The target is cellular retinoic acid-binding protein 1: MVHADDEIRARLKRSVTLAAGRSFLHGGPAFPHAATMAFNGTWKVDRSENYEKFMEKMGVNMVKRKLAAHDNLKITIEQTGDNFQVKEHSNFRNIEIKFTLGVTFDYSLADGTELTGAWTMEGDTLKGDFTRKDNGKQLTTVRTLQGDELTQSYSYEGVEAKRIFKRS

The starting binder is a 118-residue nanobody: EVQLVESGGGLVQPGGSLTLSCAASGFTDTNVVMAWYRQAPGKKRELVAAISFIDGTYYMDSVKGRFTISRDNAKNSVYLQMNSLRAEDTAVYYCARMGYEESGPRSWGQGTLVTVSS

This is the structural model for those sequences.
Amino acid sequence: MVHADDEIRARLKRSVTLAAGRSFLHGGPAFPHAATMAFNGTWKVDRSENYEKFMEKMGVNMVKRKLAAHDNLKITIEQTGDNFQVKEHSNFRNIEIKFTLGVTFDYSLADGTELTGAWTMEGDTLKGDFTRKDNGKQLTTVRTLQGDELTQSYSYEGVEAKRIFKRS
Amino acid sequence: EVQLVESGGGLVQPGGSLTLSCAASGFTDTNVVMAWYRQAPGKKRELVAAISFIDGTYYMDSVKGRFTISRDNAKNSVYLQMNSLRAEDTAVYYCARMGYEESGPRSWGQGTLVTVSS
């Protein structure tokens, strides 16, 4: 799902870009995936806001919350068209997640909570809408870019939190 | 099944040092959290320190700067270096293991007694 398509698309994009040139310098609307491709790279968590209270609301036990609050989470994002490959390195696990925008998939959180849902792209915003399989409640997460920072926001049962990453 | 064997407890004077060891066996997953808990007479068991598989650590406030948790994956062992011991550190110390998918510690050792003589 996947790298072969990326190679083909990269060839076609380069052909158009060489003819126009302006897509790399101006970032105009005709090439919106340059903005969506901005998530690509390796990101290391720099700081968090309200994250421990969010985890408590999610039912994460105290030991895991304390370790996660001091976690050196690193994520590597590779987007090819609508397909994402995300590698996570944390205090709890090293995993690889693959998803396609708009396509429902299953994901297990580090504490074992099972989710089903999808990521979608709205402009420059990557939105994740998930449902917990154990209780049917909604978890919403959002990824945005602001300069050299990636902000991942969480909303669950009235509790909001953020983790801010810097490009590594 | 998982077995946890603590050692290194004993009688020590205030200001002294001890190293606790926990030998672990019966599991192959290196993606685990190891922790030291303690329980003083008449008190609830409390978390002292924890360490992840990538050496991320947590310490309770009263032991920060005095205790150091470490692990040796080759020996399947976790350690608690305790320096500048105080009377209030007197307790039975337990090694605990928590898989990343579990809601709390699933395995405990039998404990090792630390007595700070005062």
């Amino acid at each position: 799902m996947v790298h072969a398509d990326d190679e083909i698309r990269a060839r076609l994009k380069r052909s158009v870009t060489l003819a126009a040139g302006r897509s790399f310098l101006h970032g105009g609307p005709a090439f919106p995936h340059a903005a969506t491709m901005a998530f690509n790279g390796t990101w290391k968590v720099d700081r968090s806001e309200n994250y421990e209270k969010f985890m408590e609301k999610m039912g994460v036990n105290m030991v895991k919350r304390k370790l996660a609050a001091h976690d050196n989470l690193k994520i590597t994002i590779e987007q090819t068209g609508d397909n994402f490959q995300v590698k996570e390195h944390s205090n709890f696990r090293n995993i690889e997640i693959k998803f396609t925008l708009g396509v429902t998939f299953d994901y297990s959180l580090a504490d074992g909570t099972e989710l089903t849902g999808a990521w979608t792209m709205e402009g420059d915003t990557l939105k994740g809408d998930f449902t917990r399989k154990d209780n049917g409640k909604q978890l919403t997460t959002v990824r945005t870019l602001q300069g050299d920072e990636l902000t991942q926001s969480y909303s669950y049962e009235g509790v909001e939190a953020k983790r801010i990453f810097k490009r590594s | 099944e998982v077995q946890l064997v603590e050692s290194g407890g004993g009688l020590v004077q205030p200001g002294g040092s001890l190293t606790l060891s926990c030998a672990a066996s019966g599991f192959t997953d290196t993606n685990v959290v190891m922790a030291w808990y303690r329980q003083a007479p008449g008190k609830k068991r409390e978390l002292v320190a924890a360490i992840s598989f990538i050496d991320g650590t947590y310490y309770m406030d009263s032991v920060k700067g005095r205790f150091t948790i470490s692990r040796d994956n080759a020996k399947n062992s976790v350690y608690l270096q305790m320096n500048s011991l105080r009377a209030e550190d007197t307790a039975v110390y337990y090694c605990a293991r928590m898989g990343y998918e579990e809601s709390g510690p699933r395995s405990w050792g039998q404990g090792t007694l630390v007595t700070v003589s005062s």

The site combines a helical stretch of the target, including Met62, Val63, Lys64, Lys66, Leu67 and His70, with loops around Asn61, Asn91 and Gly112 and their neighbouring strands. Residues are numbered sequentially along each chain, without an antibody numbering scheme. Every structure and every effect on binding here is a computational prediction, not a measurement. Each step alters the best design so far, the incumbent, and is judged against it.

What is the expected binding outcome of E102Y? Probably diminished binding. The substitution replaces an acidic side chain in the binder's CDR3 loop with a large aromatic one. Neither version can be placed reliably on the target, so contacts cannot explain the difference. The starting design remains the incumbent.

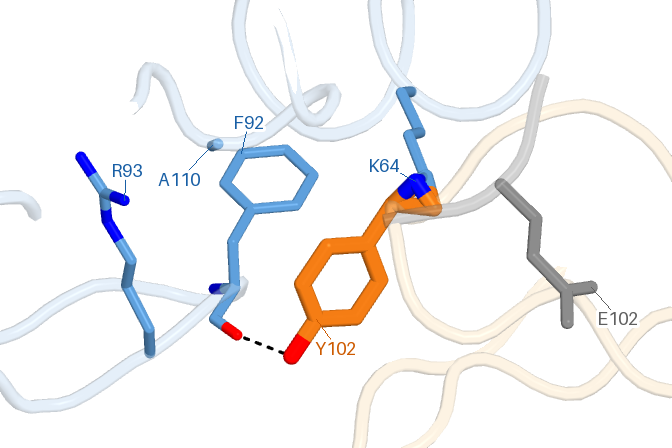
E102Y, with the old side chain in gray, the new one in orange, and target residues Lys64, Phe92, Arg93 and Ala110 in blue. Throughout, dashed lines are the polar contacts of just the one model drawn; a bond that most other predictions lack is treated as absent in the text.

How is the thermodynamic favourability of binding affected by Y58T? It is predicted to go down. Threonine offers much less surface than the tyrosine it replaces in CDR2, which may matter for packing. With both binding modes uncertain, that is only a guess. The binder keeps Tyr58.

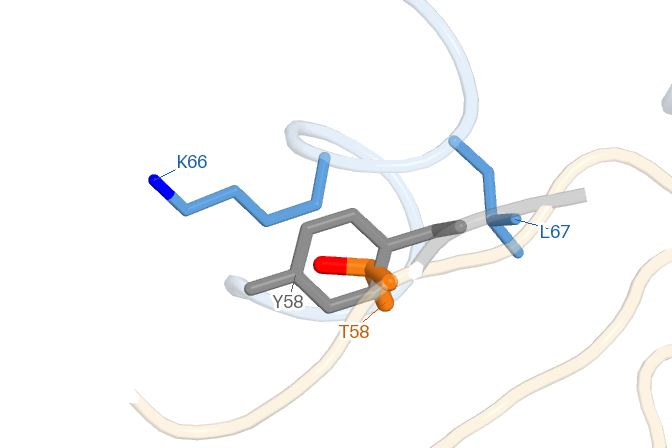
Y58T, shown with Lys66 and Leu67 of the target.

Does E102P confer improved recognition of the target? Yes, predicted recognition improves, and this variant becomes the incumbent. The nanobody now has a well-defined placement, in which its Pro102 rests against target Gly112 and forms backbone hydrogen bonds with target Asn61, including one between the two main chains. Proline restricts the shapes a loop can take, so it may hold CDR3 ready for these contacts. Losing the negative charge seems insufficient as an explanation, since tyrosine removes it too.

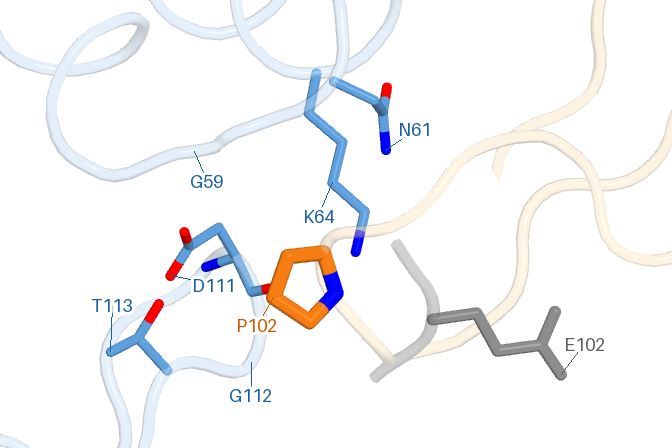
E102P, with the old binder laid onto the new pose, near target Asn61, Lys64, Asp111 and Gly112.

What is the expected binding outcome of A50I? Probably much weaker binding. In the incumbent, Ala50 of CDR2 sits against Leu67 on the target helix; with isoleucine, no dependable complex emerges. A bigger hydrophobic group might look like a good partner for leucine, but the likely reading is that there is little room here. Ala50 stays.

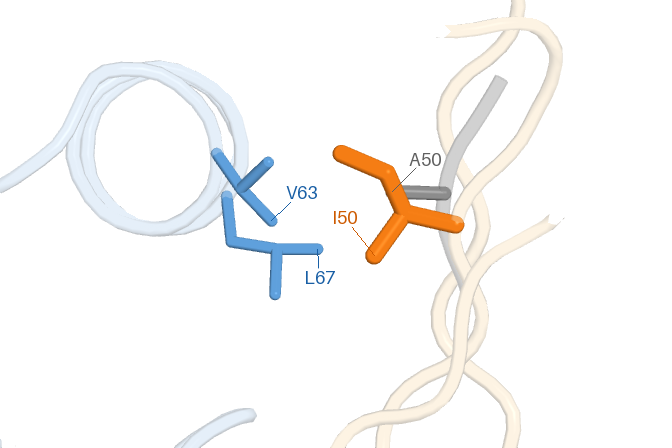
A50I beside target residues Val63 and Leu67.

How do P102V, S103R and G104D together affect the favourability of binding? It goes down in the prediction, and the incumbent stands. All three original CDR3 residues meet target Asn61: Pro102 and Ser103 through backbone hydrogen bonds, Gly104 only glancingly. The variant has no settled position on the target. Removing a proline and a glycine while adding two charges could reshape the loop, but no single substitution can be blamed.

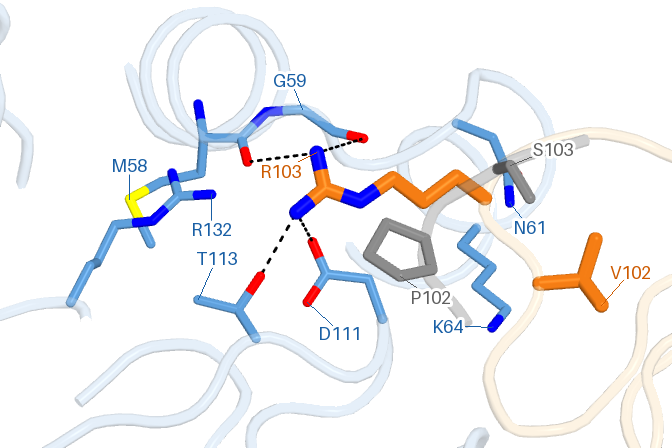
S103R and P102V, with target residues including Gly59, Asn61, Lys64 and Asp111.

Does Y100W confer improved recognition of the target? No, modelled recognition worsens. Tyr100 in CDR3 uses its backbone to hydrogen-bond with target Lys64. Tryptophan could in principle do the same, yet the binder's placement becomes uncertain. Perhaps the larger ring system is hard to accommodate without moving that backbone. Tyr100 is retained.

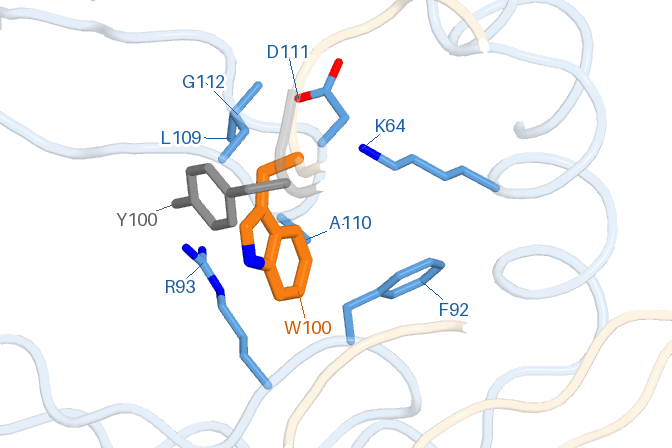
Y100W among target residues Lys64, Phe92, Arg93 and Leu109 through Gly112.

What should we expect from P102T? Probably diminished binding, so the proline stays. Its hydrogen bonds to target Asn61 and its contact with target Gly112 give way to an interface too uncertain to read. Threonine is close to proline in size but lacks the ring, which supports the idea that backbone restraint matters here.

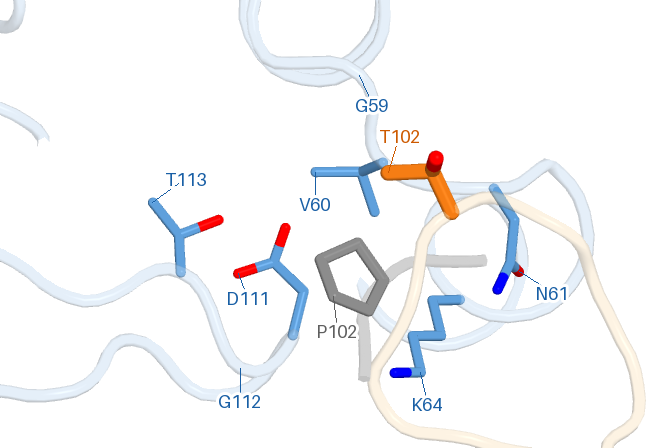
P102T with the target's Gly59 to Asn61, Lys64, and Asp111 to Thr113.

How is the favourability of binding affected by E101Q? It is computed to fall. The binder's Glu101 makes a backbone hydrogen bond to target Lys64, whereas the glutamine variant finds no convincing fit. The two side chains have nearly the same shape, so the negative charge may help, possibly by attracting that lysine, although no salt bridge is seen. Glu101 is kept.

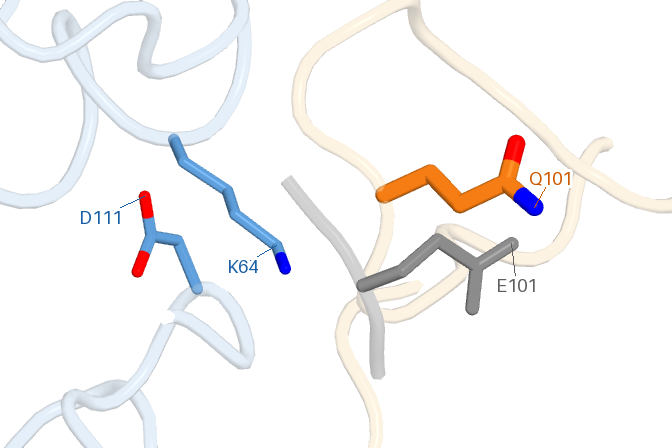
E101Q alongside target Lys64 and Asp111.

Does I54D improve recognition of the target? No; predicted recognition is essentially unaffected. Ile54 in CDR2 lies against target His89, Ser90 and Asn91, and aspartate keeps the latter two contacts. Elsewhere, the binder's Ser52 moves its hydrogen bond with target Asn91 onto that residue's backbone, and binder Pro102 loses touch with target Gly112. Position 54 seems tolerant, perhaps because its neighbours are polar. With no clear gain, the incumbent holds.

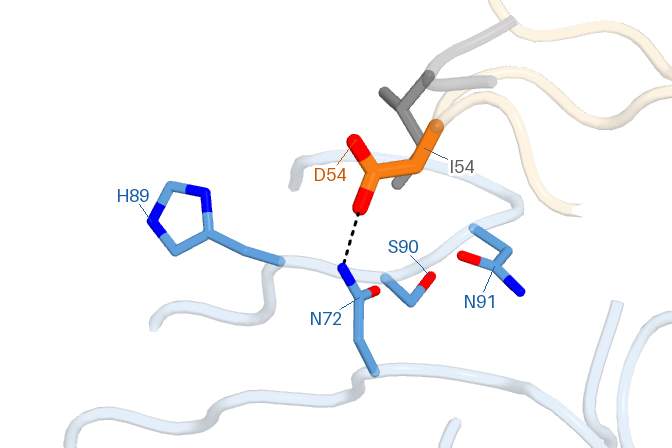
I54D near target Asn72, His89, Ser90 and Asn91.

What is the expected binding outcome of G99A? Probably weaker binding. The backbone of Gly99 in CDR3 hydrogen-bonds to target Lys64, and adding just a methyl group leaves the complex poorly defined. In this incumbent, the loop may depend on glycine's small size or its unusual backbone freedom. The substitution is dropped.

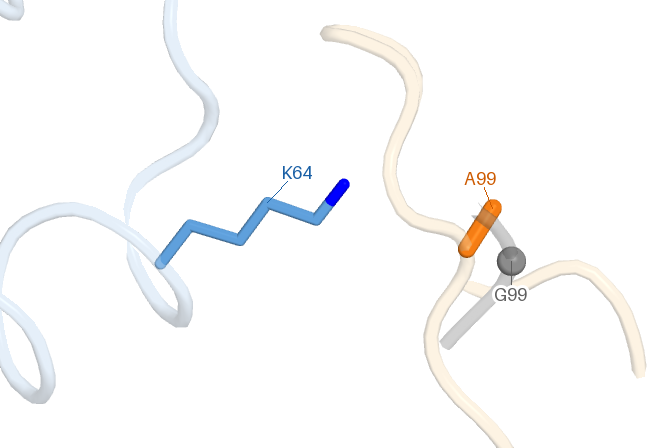
G99A, with the variant laid onto the earlier design's pose, beside target Lys64.

What do A50F, S103H and G104Q do to the favourability of binding? They are predicted to lower it, and none is carried forward. The incumbent's Ala50 touches target Leu67, while its Ser103 hydrogen-bonds to target Asn61 and its Gly104 grazes the same residue. The variant cannot be positioned with confidence. Crowding at position 50 would agree with A50I, but the CDR3 substitutions could equally be responsible.

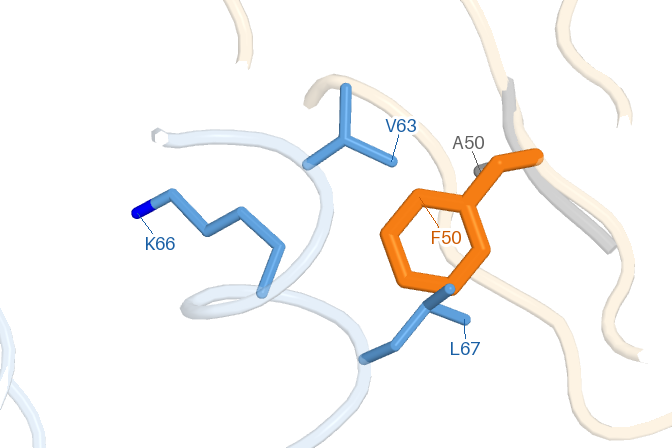
A50F, with the variant superimposed on the earlier design's pose, near target Val63, Lys66 and Leu67.

Does G99P confer improved recognition? No, recognition is expected to worsen. Glycine's backbone hydrogen bond to target Lys64 can no longer be traced, because the proline variant has no trustworthy binding mode. As with alanine, the loop in its present setting may struggle to accept a more constrained residue. The incumbent is unchanged.

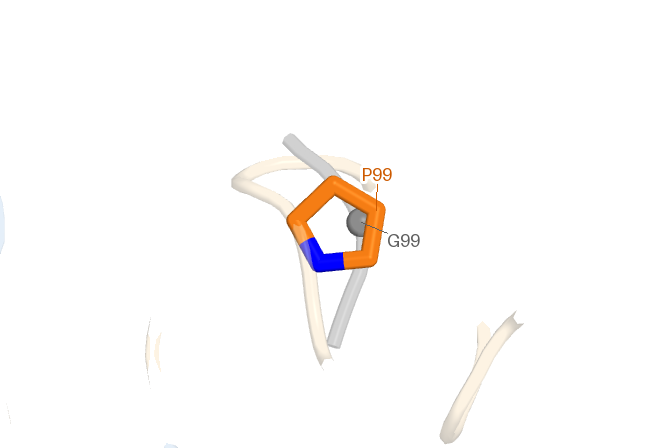
G99P, with no target residue close enough to be drawn.

What is the likely outcome of G104T? Probably diminished binding, so the binder keeps Gly104. That residue only brushes target Asn61, yet threonine leaves the nanobody's orientation in doubt. So slight a contact hardly explains the result. A branched side chain may instead interfere with the way CDR3 turns.

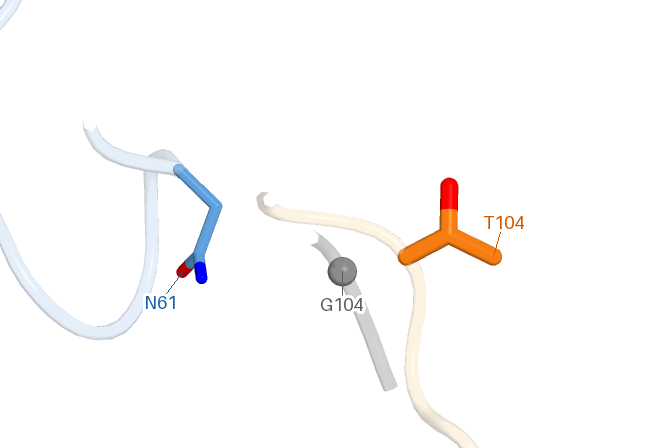
G104T, with the variant overlaid on the earlier design's pose, next to target Asn61.

How is the thermodynamic favourability of binding affected by M98V? It is predicted to go up, making this the new incumbent. Met98 in CDR3 contacts target Val63, while valine contacts both Val63 and Lys64. The nanobody also shifts: its Tyr58 gains packing against target Leu67 and His70, and its Ser52 redirects a hydrogen bond to the backbone of target Asn91. In exchange, binder Ser52 and Phe53 stop packing against that asparagine. The shorter, branched side chain plausibly lets the binder seat better along the helix.

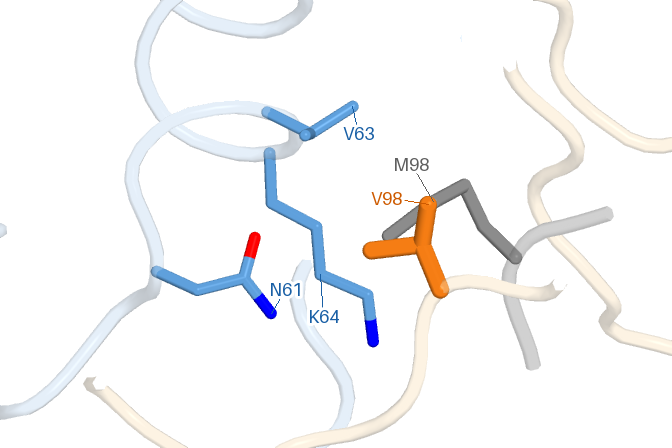
M98V with target residues Asn61, Val63 and Lys64.

Do D55G, G99P and R106T together confer improved recognition? Yes, predicted recognition improves greatly, and all three enter the incumbent. Position 55 in CDR2 has no consistent target contact before or after. In CDR3, Gly99, whose backbone by now bonds to target Asn61, becomes a proline whose backbone bonds to target Lys64. Thr106 lightly touches target Asn61, where Arg106 had no lasting contact.

The binder shifts again, bringing its framework residues Tyr37 and Leu47 against target Met62 and Lys66 respectively, and its Val98 against target Asn61. Packing is lost between binder Tyr100 and target Lys64, and between binder Pro102 and target Gly59. No one substitution can take the credit. G99P alone fared worse in an earlier incumbent, so its effect may depend on Val98 or on its two companions, or they may simply outweigh its cost.

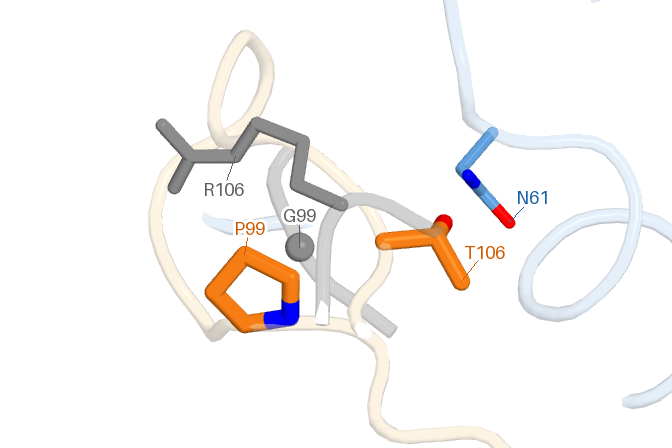
G99P and R106T, shown with target Asn61.

What is the expected binding outcome of I54R, Y100L and P102R? Probably diminished binding, and the incumbent stays. Arg54 keeps isoleucine's contacts with target Asn91, Phe92 and Arg93, adding hydrogen bonds to the target's Ser90 backbone and Asn94. Leu100 retains the backbone bond to target Lys64 but leans on target Phe92 and Ala110 instead of Gly112. Arg102 trades proline's packing against target Gly112 and Thr113 for backbone bonds to target Asn61 and Lys64.

Meanwhile, binder Tyr37 loses target Met62 and Val63, and binder Leu47 loses target Lys66. The new hydrogen bonds apparently fail to repay the lost packing and loop rigidity, though the three effects cannot be separated.

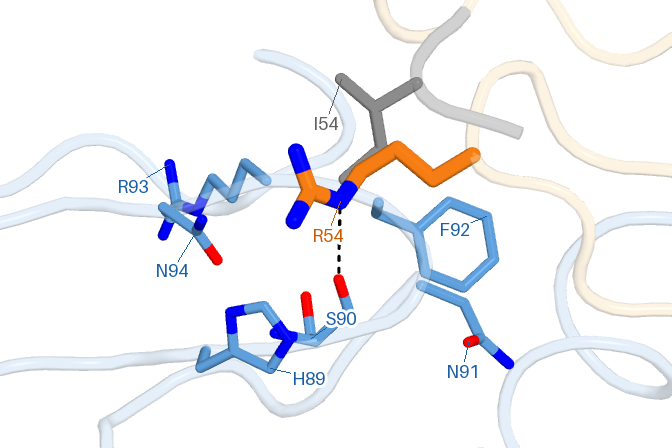
I54R beside the target segment from His89 to Asn94.

The best design overall carries D55G, M98V, G99P, E102P and R106T. It has a confidently modelled interface and is predicted to bind far better than the start: EVQLVESGGGLVQPGGSLTLSCAASGFTDTNVVMAWYRQAPGKKRELVAAISFIGGTYYMDSVKGRFTISRDNAKNSVYLQMNSLRAEDTAVYYCARVPYEPSGPTSWGQGTLVTVSS

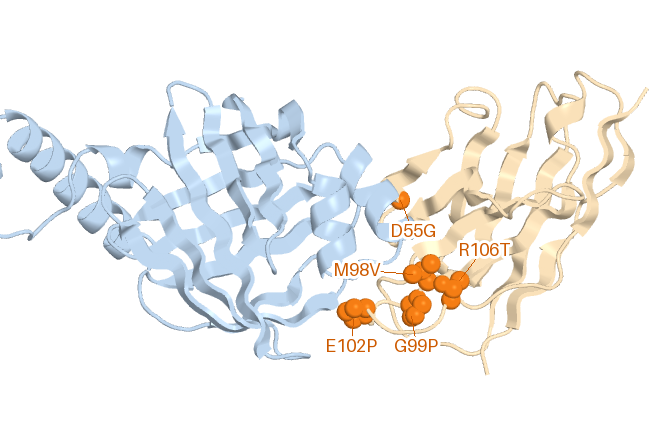
The whole final complex, with the target in pale blue, the binder in pale orange, and side chains that differ from the start as orange spheres.

For this target, the predictions favour a closely fitting hydrophobic face against the helix. The binder's Tyr37 and Leu47 cover target Met62 and Val63, its Val33 and Ala50 meet target Leu67, and its Tyr58 spans target Lys66, Leu67 and His70. A small side chain is preferred at binder position 50, an aromatic one at 58, and compact valine over methionine at 98. Beside the helix, binder Ser52 hydrogen-bonds to the backbone of target Asn91, while binder position 54 lies along the same loop and appears less selective.

In CDR3, the predictions favour residues that seem to set the backbone's shape. Pro99 and Tyr100 present main-chain hydrogen bonds to target Lys64, and Pro102 fits against target Gly112 and Thr113. Tyr100, Glu101, Pro102 and Gly104 each beat the single replacements tried, whereas Pro99 is supported only alongside Val98, Gly55 and Thr106. The changes they disfavour are adding bulk at binder positions 50, 100 or 104, neutralising Glu101, removing Pro102, and gaining loop hydrogen bonds at the expense of framework packing on the target helix.